# Side-chain swaps in a nanobody against an Imm40 family immunity protein

A loop tyrosine is the landmark of this site on the target, an Imm40 family immunity protein from uncultured Bacteroides sp. CDR1, CDR2 and CDR3 of the starting nanobody all met it.

Target sequence: MDKLDRVDEIMLRNGISLTKEGLGAWGHNRINSLIAIAKLYNLKVPILGGDVCIMDDKGKFHLTYDNWYCNRNIDESSNDYAQRSCLAAESYIRKYHIEDKQGTILFILVLDIPHRTDFYKDYYNNY

Starting nanobody: QVQLVESGGGLVQPGGSLRLSCAASGFTFTNYSMNWYRQVPGQGLEWVTSIGGSGNTNYADSVKGRFTVSRDNPKSTVSLQMNSLKPEDTGVYYCMALRSFLIPDDHWGQGTQVTVSS

A model of the two together, with the target as the first chain:
Amino acid sequence: MDKLDRVDEIMLRNGISLTKEGLGAWGHNRINSLIAIAKLYNLKVPILGGDVCIMDDKGKFHLTYDNWYCNRNIDESSNDYAQRSCLAAESYIRKYHIEDKQGTILFILVLDIPHRTDFYKDYYNNY
Amino acid sequence: QVQLVESGGGLVQPGGSLRLSCAASGFTFTNYSMNWYRQVPGQGLEWVTSIGGSGNTNYADSVKGRFTVSRDNPKSTVSLQMNSLKPEDTGVYYCMALRSFLIPDDHWGQGTQVTVSS
């Protein structure tokens, strides 16, 4: 199975599609996000960062403008960055709390997948 | 025109304190997480702390318990209280506003130097 096919399967599993909202992404609750991160860690897929959104009781998505991001360090190997970025995502998601929010919290993982055009990758590589 | 302007850096002895401030203009402040990064000479950017649109905060393990981030939405400012400073906290501290990875629109300040030395 191609690495990209394995990534697609990971992101589809128990994910909620945000494509119809114009976001082009998958949202996962806390538990499913952590499962996905563990699999991405083993595949050495970097997680550039992510967003947090709320799905309300009508099924609409609202950005919280809570997010994280993990820069690659100078002279860091691709494998080391992938692992460190997955651990950073895990840490953020385990610690994340919002009091008095109505709805379902979803985490949107933004991946650095080799040989794909990714505007987030180009955007943050300028730092 | 978008601006992020850091202030409050300086030279301080180990164990001392500094308060950094970042004044934002030219964008809707409440639609962004506000972030502090630092650059130590010879190393890449290190994330220090974030405060999201909801007020949710997060800290790097190296600064937890010593640093406190806050934001004042009416004044469009974010602050970083740095206590119990150590020589390894030395670096250029950057304020960064991040809207969303899905709507790529981030802004960086020019940085302020913090030096912790005897």

All structures and binding effects here are model predictions, so experiments might show something different. Numbering is sequential along each chain and follows no antibody scheme. Each mutant was built on and compared with the best design so far, called the reference.

## Leu102Gly

In CDR3, binder Leu102 lay against target Leu23, Ala25, Ile108 and Tyr120, and its backbone hydrogen-bonded to target Asp51. Put simply, with Leu102Gly the binder was predicted to stick about as before.

Glycine made no steady contact, and binder Ser100 also lost its bond to target Asp51. The contacts do not explain why shedding so much packing cost so little.

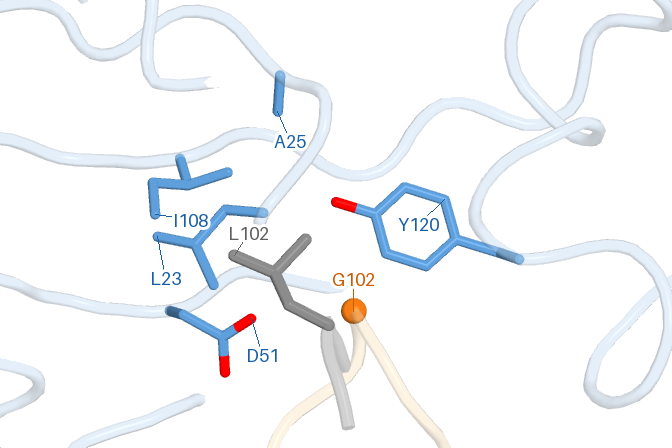
Leu102Gly, with the old side chain in gray, the new residue in orange, and target Leu23, Ala25, Asp51, Ile108 and Tyr120 in blue. In every panel, a dashed line is a polar contact in that particular model; the text follows the consensus of the predictions, so the two can differ.

## Ser33Gly

Binder Ser33, in CDR1, hydrogen-bonded to Asn67 in a target strand. With Ser33Gly, the modelled binder appeared to hold on about as tightly.

Glycine only grazed target Tyr65, and the pose shifted. Binder Leu98 and Arg99 let go of target Asn67, while binder Trp47 reached target Tyr69 and Asn71 and binder Ser100 met target Leu63. These gains may have offset the losses.

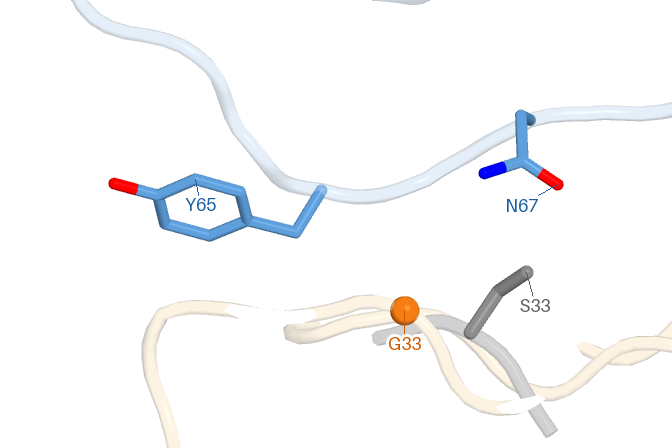
Ser33Gly beside target Tyr65 and Asn67.

## Leu98Ile

Binder Leu98, in CDR3, rested on target Asn67 and bonded to it through the backbone. The binder bearing Leu98Ile was computed to engage the target about as tightly as the reference.

Isoleucine, which branches closer to the backbone, merely brushed Asn67. That suggests close contact from this position was dispensable.

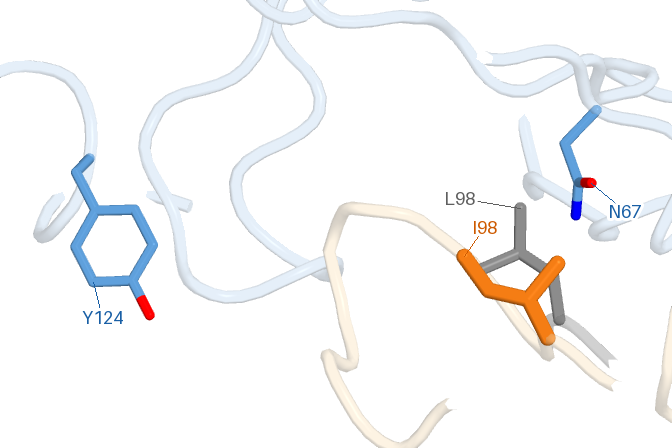
Leu98Ile with target Asn67 and Tyr124.

## Leu102Met

This swap returned to binder Leu102, with its largely hydrophobic contacts and backbone bond to target Asp51. It would seem that Leu102Met left predicted affinity where it was.

Methionine kept target Leu23 and Ile108 and added Tyr124, but gave up Ala25, Tyr120 and Asp51. Binder Leu98 lost its bond to target Asn67. Since glycine also tied, this side chain probably mattered little in the starting design.

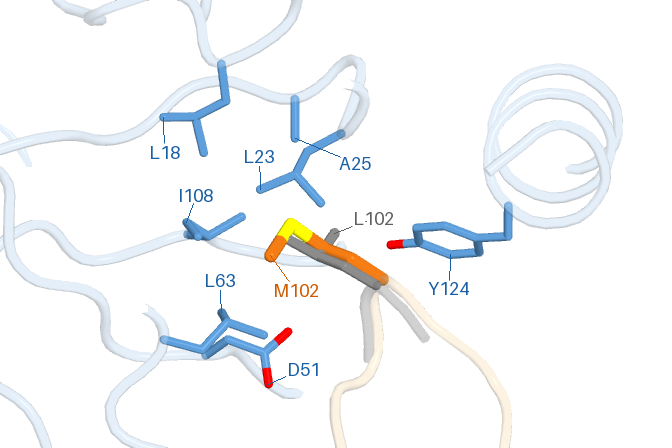
Leu102Met among target Leu23, Ala25, Asp51, Ile108 and Tyr124.

## Pro104Val

Binder Pro104, further along CDR3, had no steady target contact. Against the reference, the Pro104Val mutant roughly tied on predicted affinity.

Valine found no partner either, and the loop apparently did not depend on the rigid proline ring.

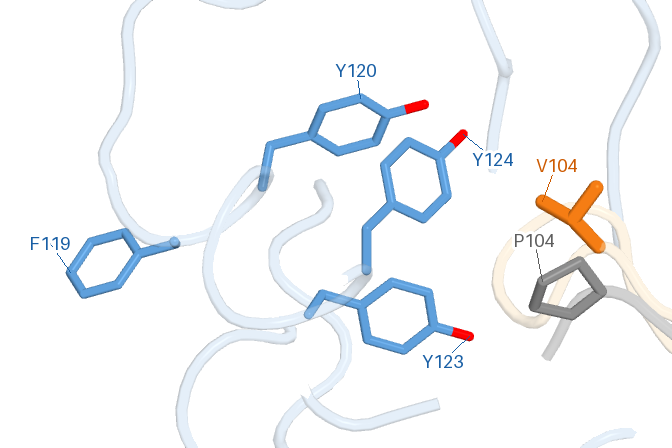
Pro104Val with target Phe119, Tyr120, Tyr123 and Tyr124.

## Pro104Leu

The same unengaged binder proline next became leucine, a longer hydrophobic residue. In short, the Pro104Leu mutant was expected to stick much as before.

Leucine skimmed target Lys121. Binder Leu102 gained packing with target Val110 while binder Phe101 lost it with target Gly50, plausibly an even trade.

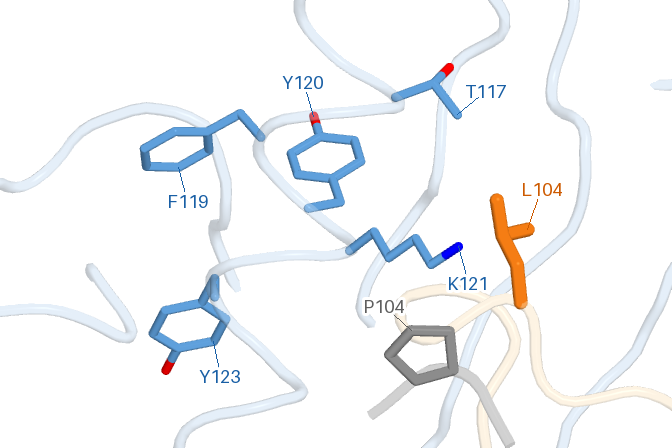
Pro104Leu with target Thr117, Phe119, Tyr120, Lys121 and Tyr123.

## Pro104Asp

Aspartate put a negative charge where binder Pro104 had lacked a partner. With Pro104Asp, the binder appeared in the prediction to bind about as tightly.

It made only glancing contact with target Lys121, without a salt bridge. The position was probably too peripheral for these side chains to matter, and the starting design remained the reference.

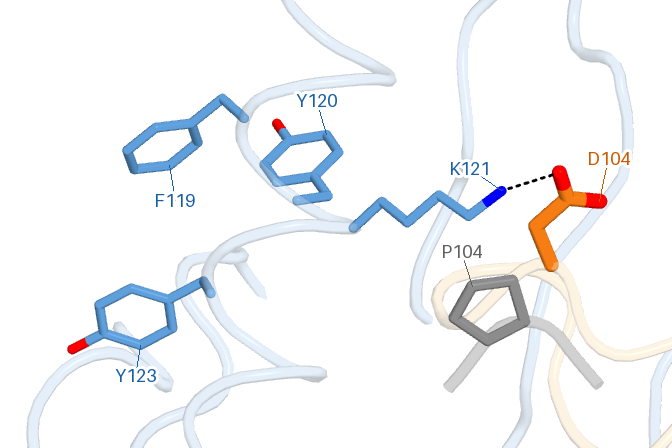
Pro104Asp with target Phe119, Tyr120, Lys121 and Tyr123.

## Ser54Tyr

In CDR2, binder Ser54 bonded to target Asp66 through both side chain and backbone and leaned on target Ile98, another loop residue. The binder bearing Ser54Tyr was predicted to engage the target less tightly than the reference.

Tyrosine lay against target Ile54, Thr64 and Ile98 and kept the backbone bond, but the side-chain bond to Asp66 disappeared. Binder Asn58 gained target Tyr92, while CDR3 lost contacts with target Leu48, Asp51 and Asn67. A small hydroxyl probably suited the carboxylate better than a bulky ring did.

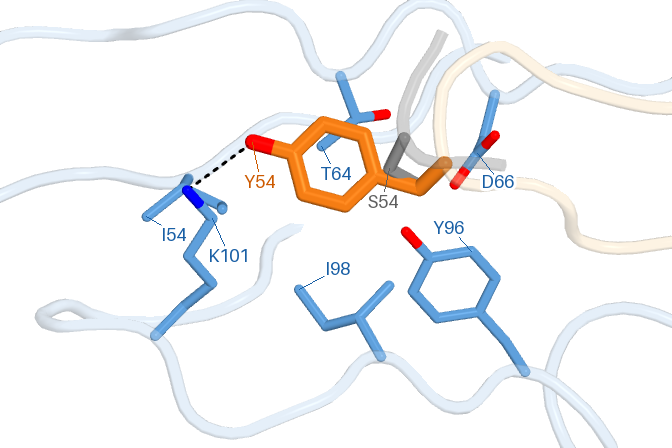
Ser54Tyr among target Ile54, Thr64, Asp66 and Ile98.

## Gly53Val

Binder Gly53, also in CDR2, used its backbone to hydrogen-bond with the backbone of target Tyr65 and with target Asp66. It would seem that Gly53Val left computed affinity far lower.

The mutant could not be placed reliably on the target, so its contacts are unknown. Such a close backbone approach likely left no room for a branched side chain.

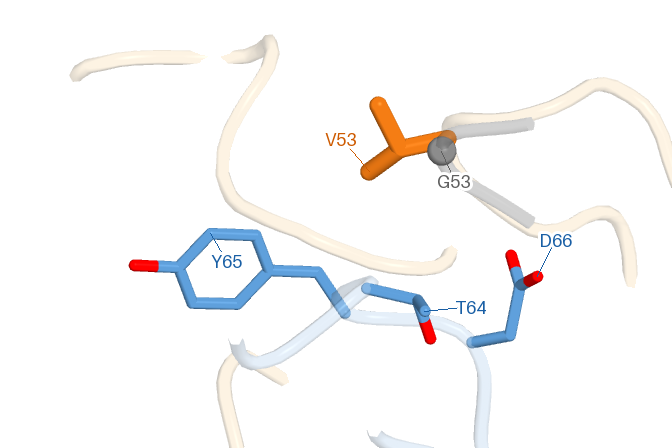
Gly53Val with target Thr64, Tyr65 and Asp66.

## Phe101Pro

Binder Phe101, in CDR3, covered the target strand residues Leu48, Gly49, Gly50, Trp68, Tyr69 and Val110, with a backbone bond to target Asp51. Against the reference, Phe101Pro won on predicted affinity and was carried forward.

Proline kept only Gly49, Gly50 and Val110 of those partners. Binder Leu102 exchanged target Leu23 and Ile108 for Val110. The reduced contact does not explain the gain, though proline may have stiffened CDR3 in a shape that fitted the strand's glycines.

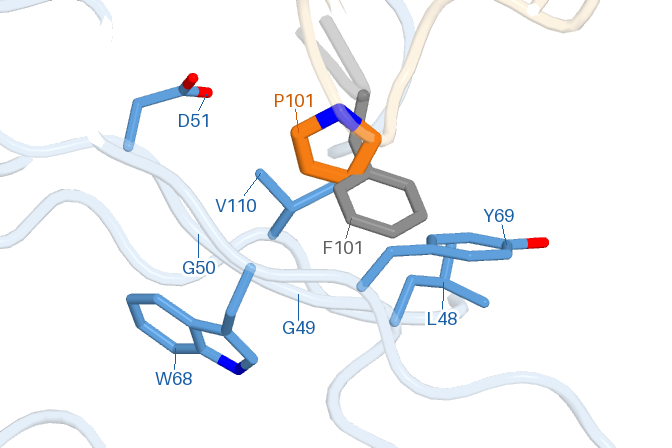
Phe101Pro, with the old binder laid onto the new pose, near target Leu48, Gly49, Gly50, Asp51, Trp68, Tyr69 and Val110.

## Ser33Pro

In the new reference, binder Ser33 still hydrogen-bonded to target Asn67. Put simply, Ser33Pro made the modelled binder stick less tightly.

Proline sat against target Tyr65 and Asn67 without that bond, and binder Leu98 lost its packing with Asn67. Glycine had dropped the same bond harmlessly, although in the starting design, so the ring's bulk or backbone restriction is the likelier cause.

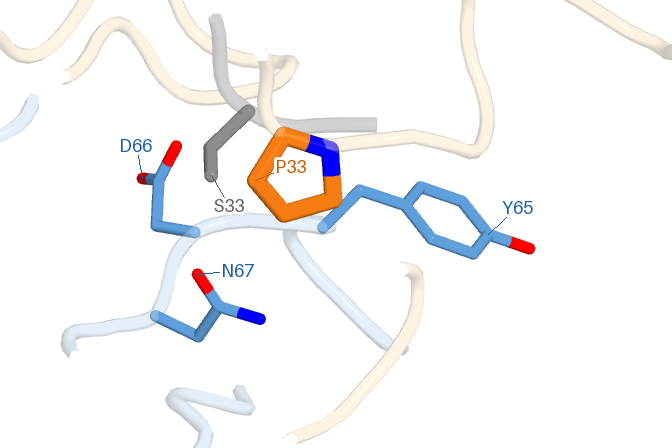
Ser33Pro beside target Tyr65, Asp66 and Asn67.

## Gly53Gln

Flexible, polar glutamine replaced binder Gly53, whose backbone bonded to target Tyr65 and Asp66. With Gly53Gln, the binder appeared to bind far less tightly in the prediction.

Again no dependable pose emerged. Valine and glutamine differ greatly, so their shared result points to a need for glycine's small size or backbone freedom.

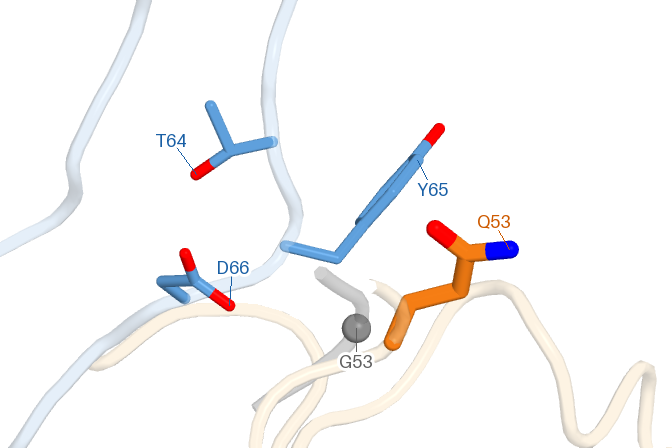
Gly53Gln with target Thr64, Tyr65 and Asp66.

## Arg99Met

In the reference, binder Arg99 of CDR3 held target Asn67 through a backbone bond. Arg99Met seemed to leave expected affinity about where it was, and it was not kept.

Methionine preserved that bond and settled against target Tyr65 and Tyr124. Binder Asn56, however, lost its bond to the backbone of target His97, perhaps cancelling the benefit.

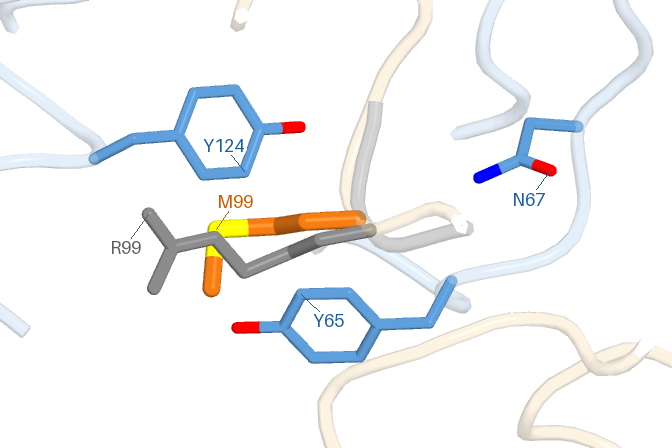
Arg99Met with target Tyr65, Asn67 and Tyr124.

## Ile103Arg

Binder Ile103, in CDR3, rested on Tyr124 in a target helix. The Ile103Arg mutant beat the reference on predicted affinity, so this swap joined Phe101Pro in the new reference.

Arginine itself made no steady contact. Elsewhere, binder Pro101 gained target Leu48, binder Pro104 met target Tyr69, and the backbone of binder framework residue Leu45 bonded to target Asn71. Binder Ser100 lost its bond to target Asp51. The benefit was probably indirect, with a charged side chain that prefers water letting the loop settle differently.

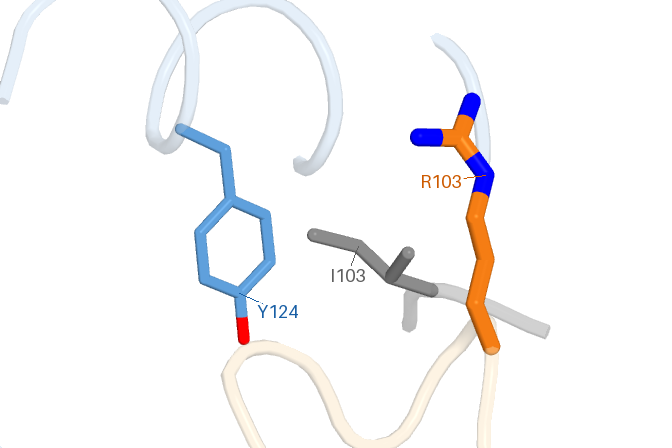
Ile103Arg with target Tyr124.

## Asn58Ile

Binder Asn58, in CDR2, lightly touched target Tyr92 and Lys95, both in a helix. The binder bearing Asn58Ile was computed to engage the target far less tightly than the reference.

Isoleucine pressed against both residues, the backbone of binder Tyr59 bonded to target Lys95, and binder Lys64 no longer sat near that like charge. Yet binder Leu45 and Pro104 lost their new contacts with target Asn71 and Tyr69. The closer local fit may have pulled the binder out of position, though the contacts hardly explain so large a drop.

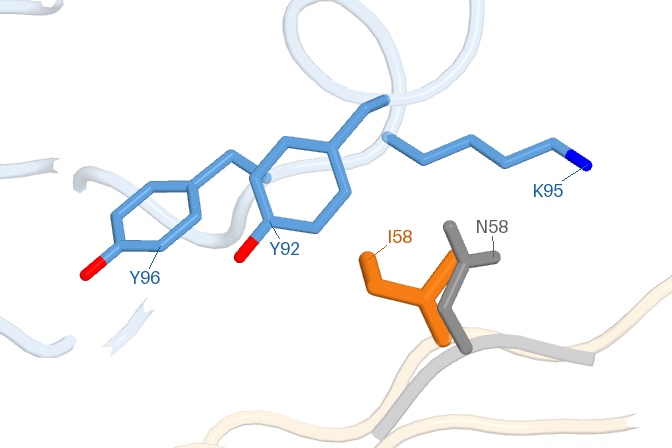
Asn58Ile with target Tyr92, Lys95 and Tyr96.

## Phe101Pro/Ile103Arg

The best design overall was Phe101Pro/Ile103Arg. It was predicted to bind far better than the start, with a confidently modelled interface.

Final nanobody: QVQLVESGGGLVQPGGSLRLSCAASGFTFTNYSMNWYRQVPGQGLEWVTSIGGSGNTNYADSVKGRFTVSRDNPKSTVSLQMNSLKPEDTGVYYCMALRSPLRPDDHWGQGTQVTVSS

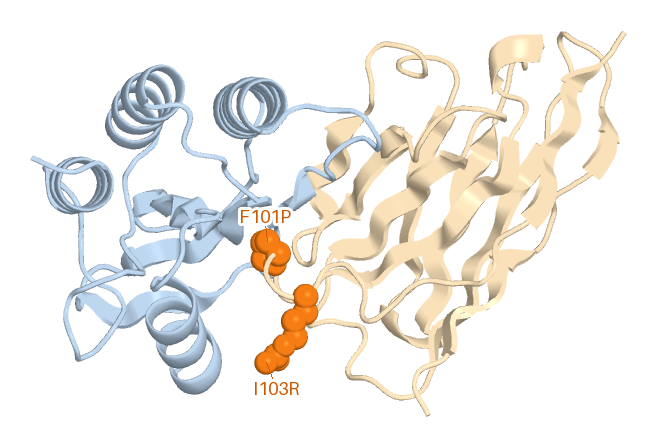
The whole final complex, with the target in pale blue, the binder in pale orange and the Phe101Pro/Ile103Arg side chains as orange spheres.

The predictions favored a close, polar fit along target Thr64 to Asn67. That meant glycine at binder position 53, a small hydroxyl at 54 for target Asp66, and serine or glycine at 33. Binder Asn31 supported this by resting on target Tyr65, and binder Asn56 by meeting target Tyr96 and His97.

In CDR3, they favored compact proline at 101 over target Leu48, Gly49, Gly50 and Val110, and arginine over isoleucine at 103. Binder positions 98, 99, 102 and 104 lay against target aromatics in the final model, but had tolerated the swaps tried in earlier designs.

The things to avoid were a side chain at binder position 53, a bulky ring at 54, proline at 33, and isoleucine in place of polar Asn58. On this target, extra local packing was a poor guide to predicted affinity.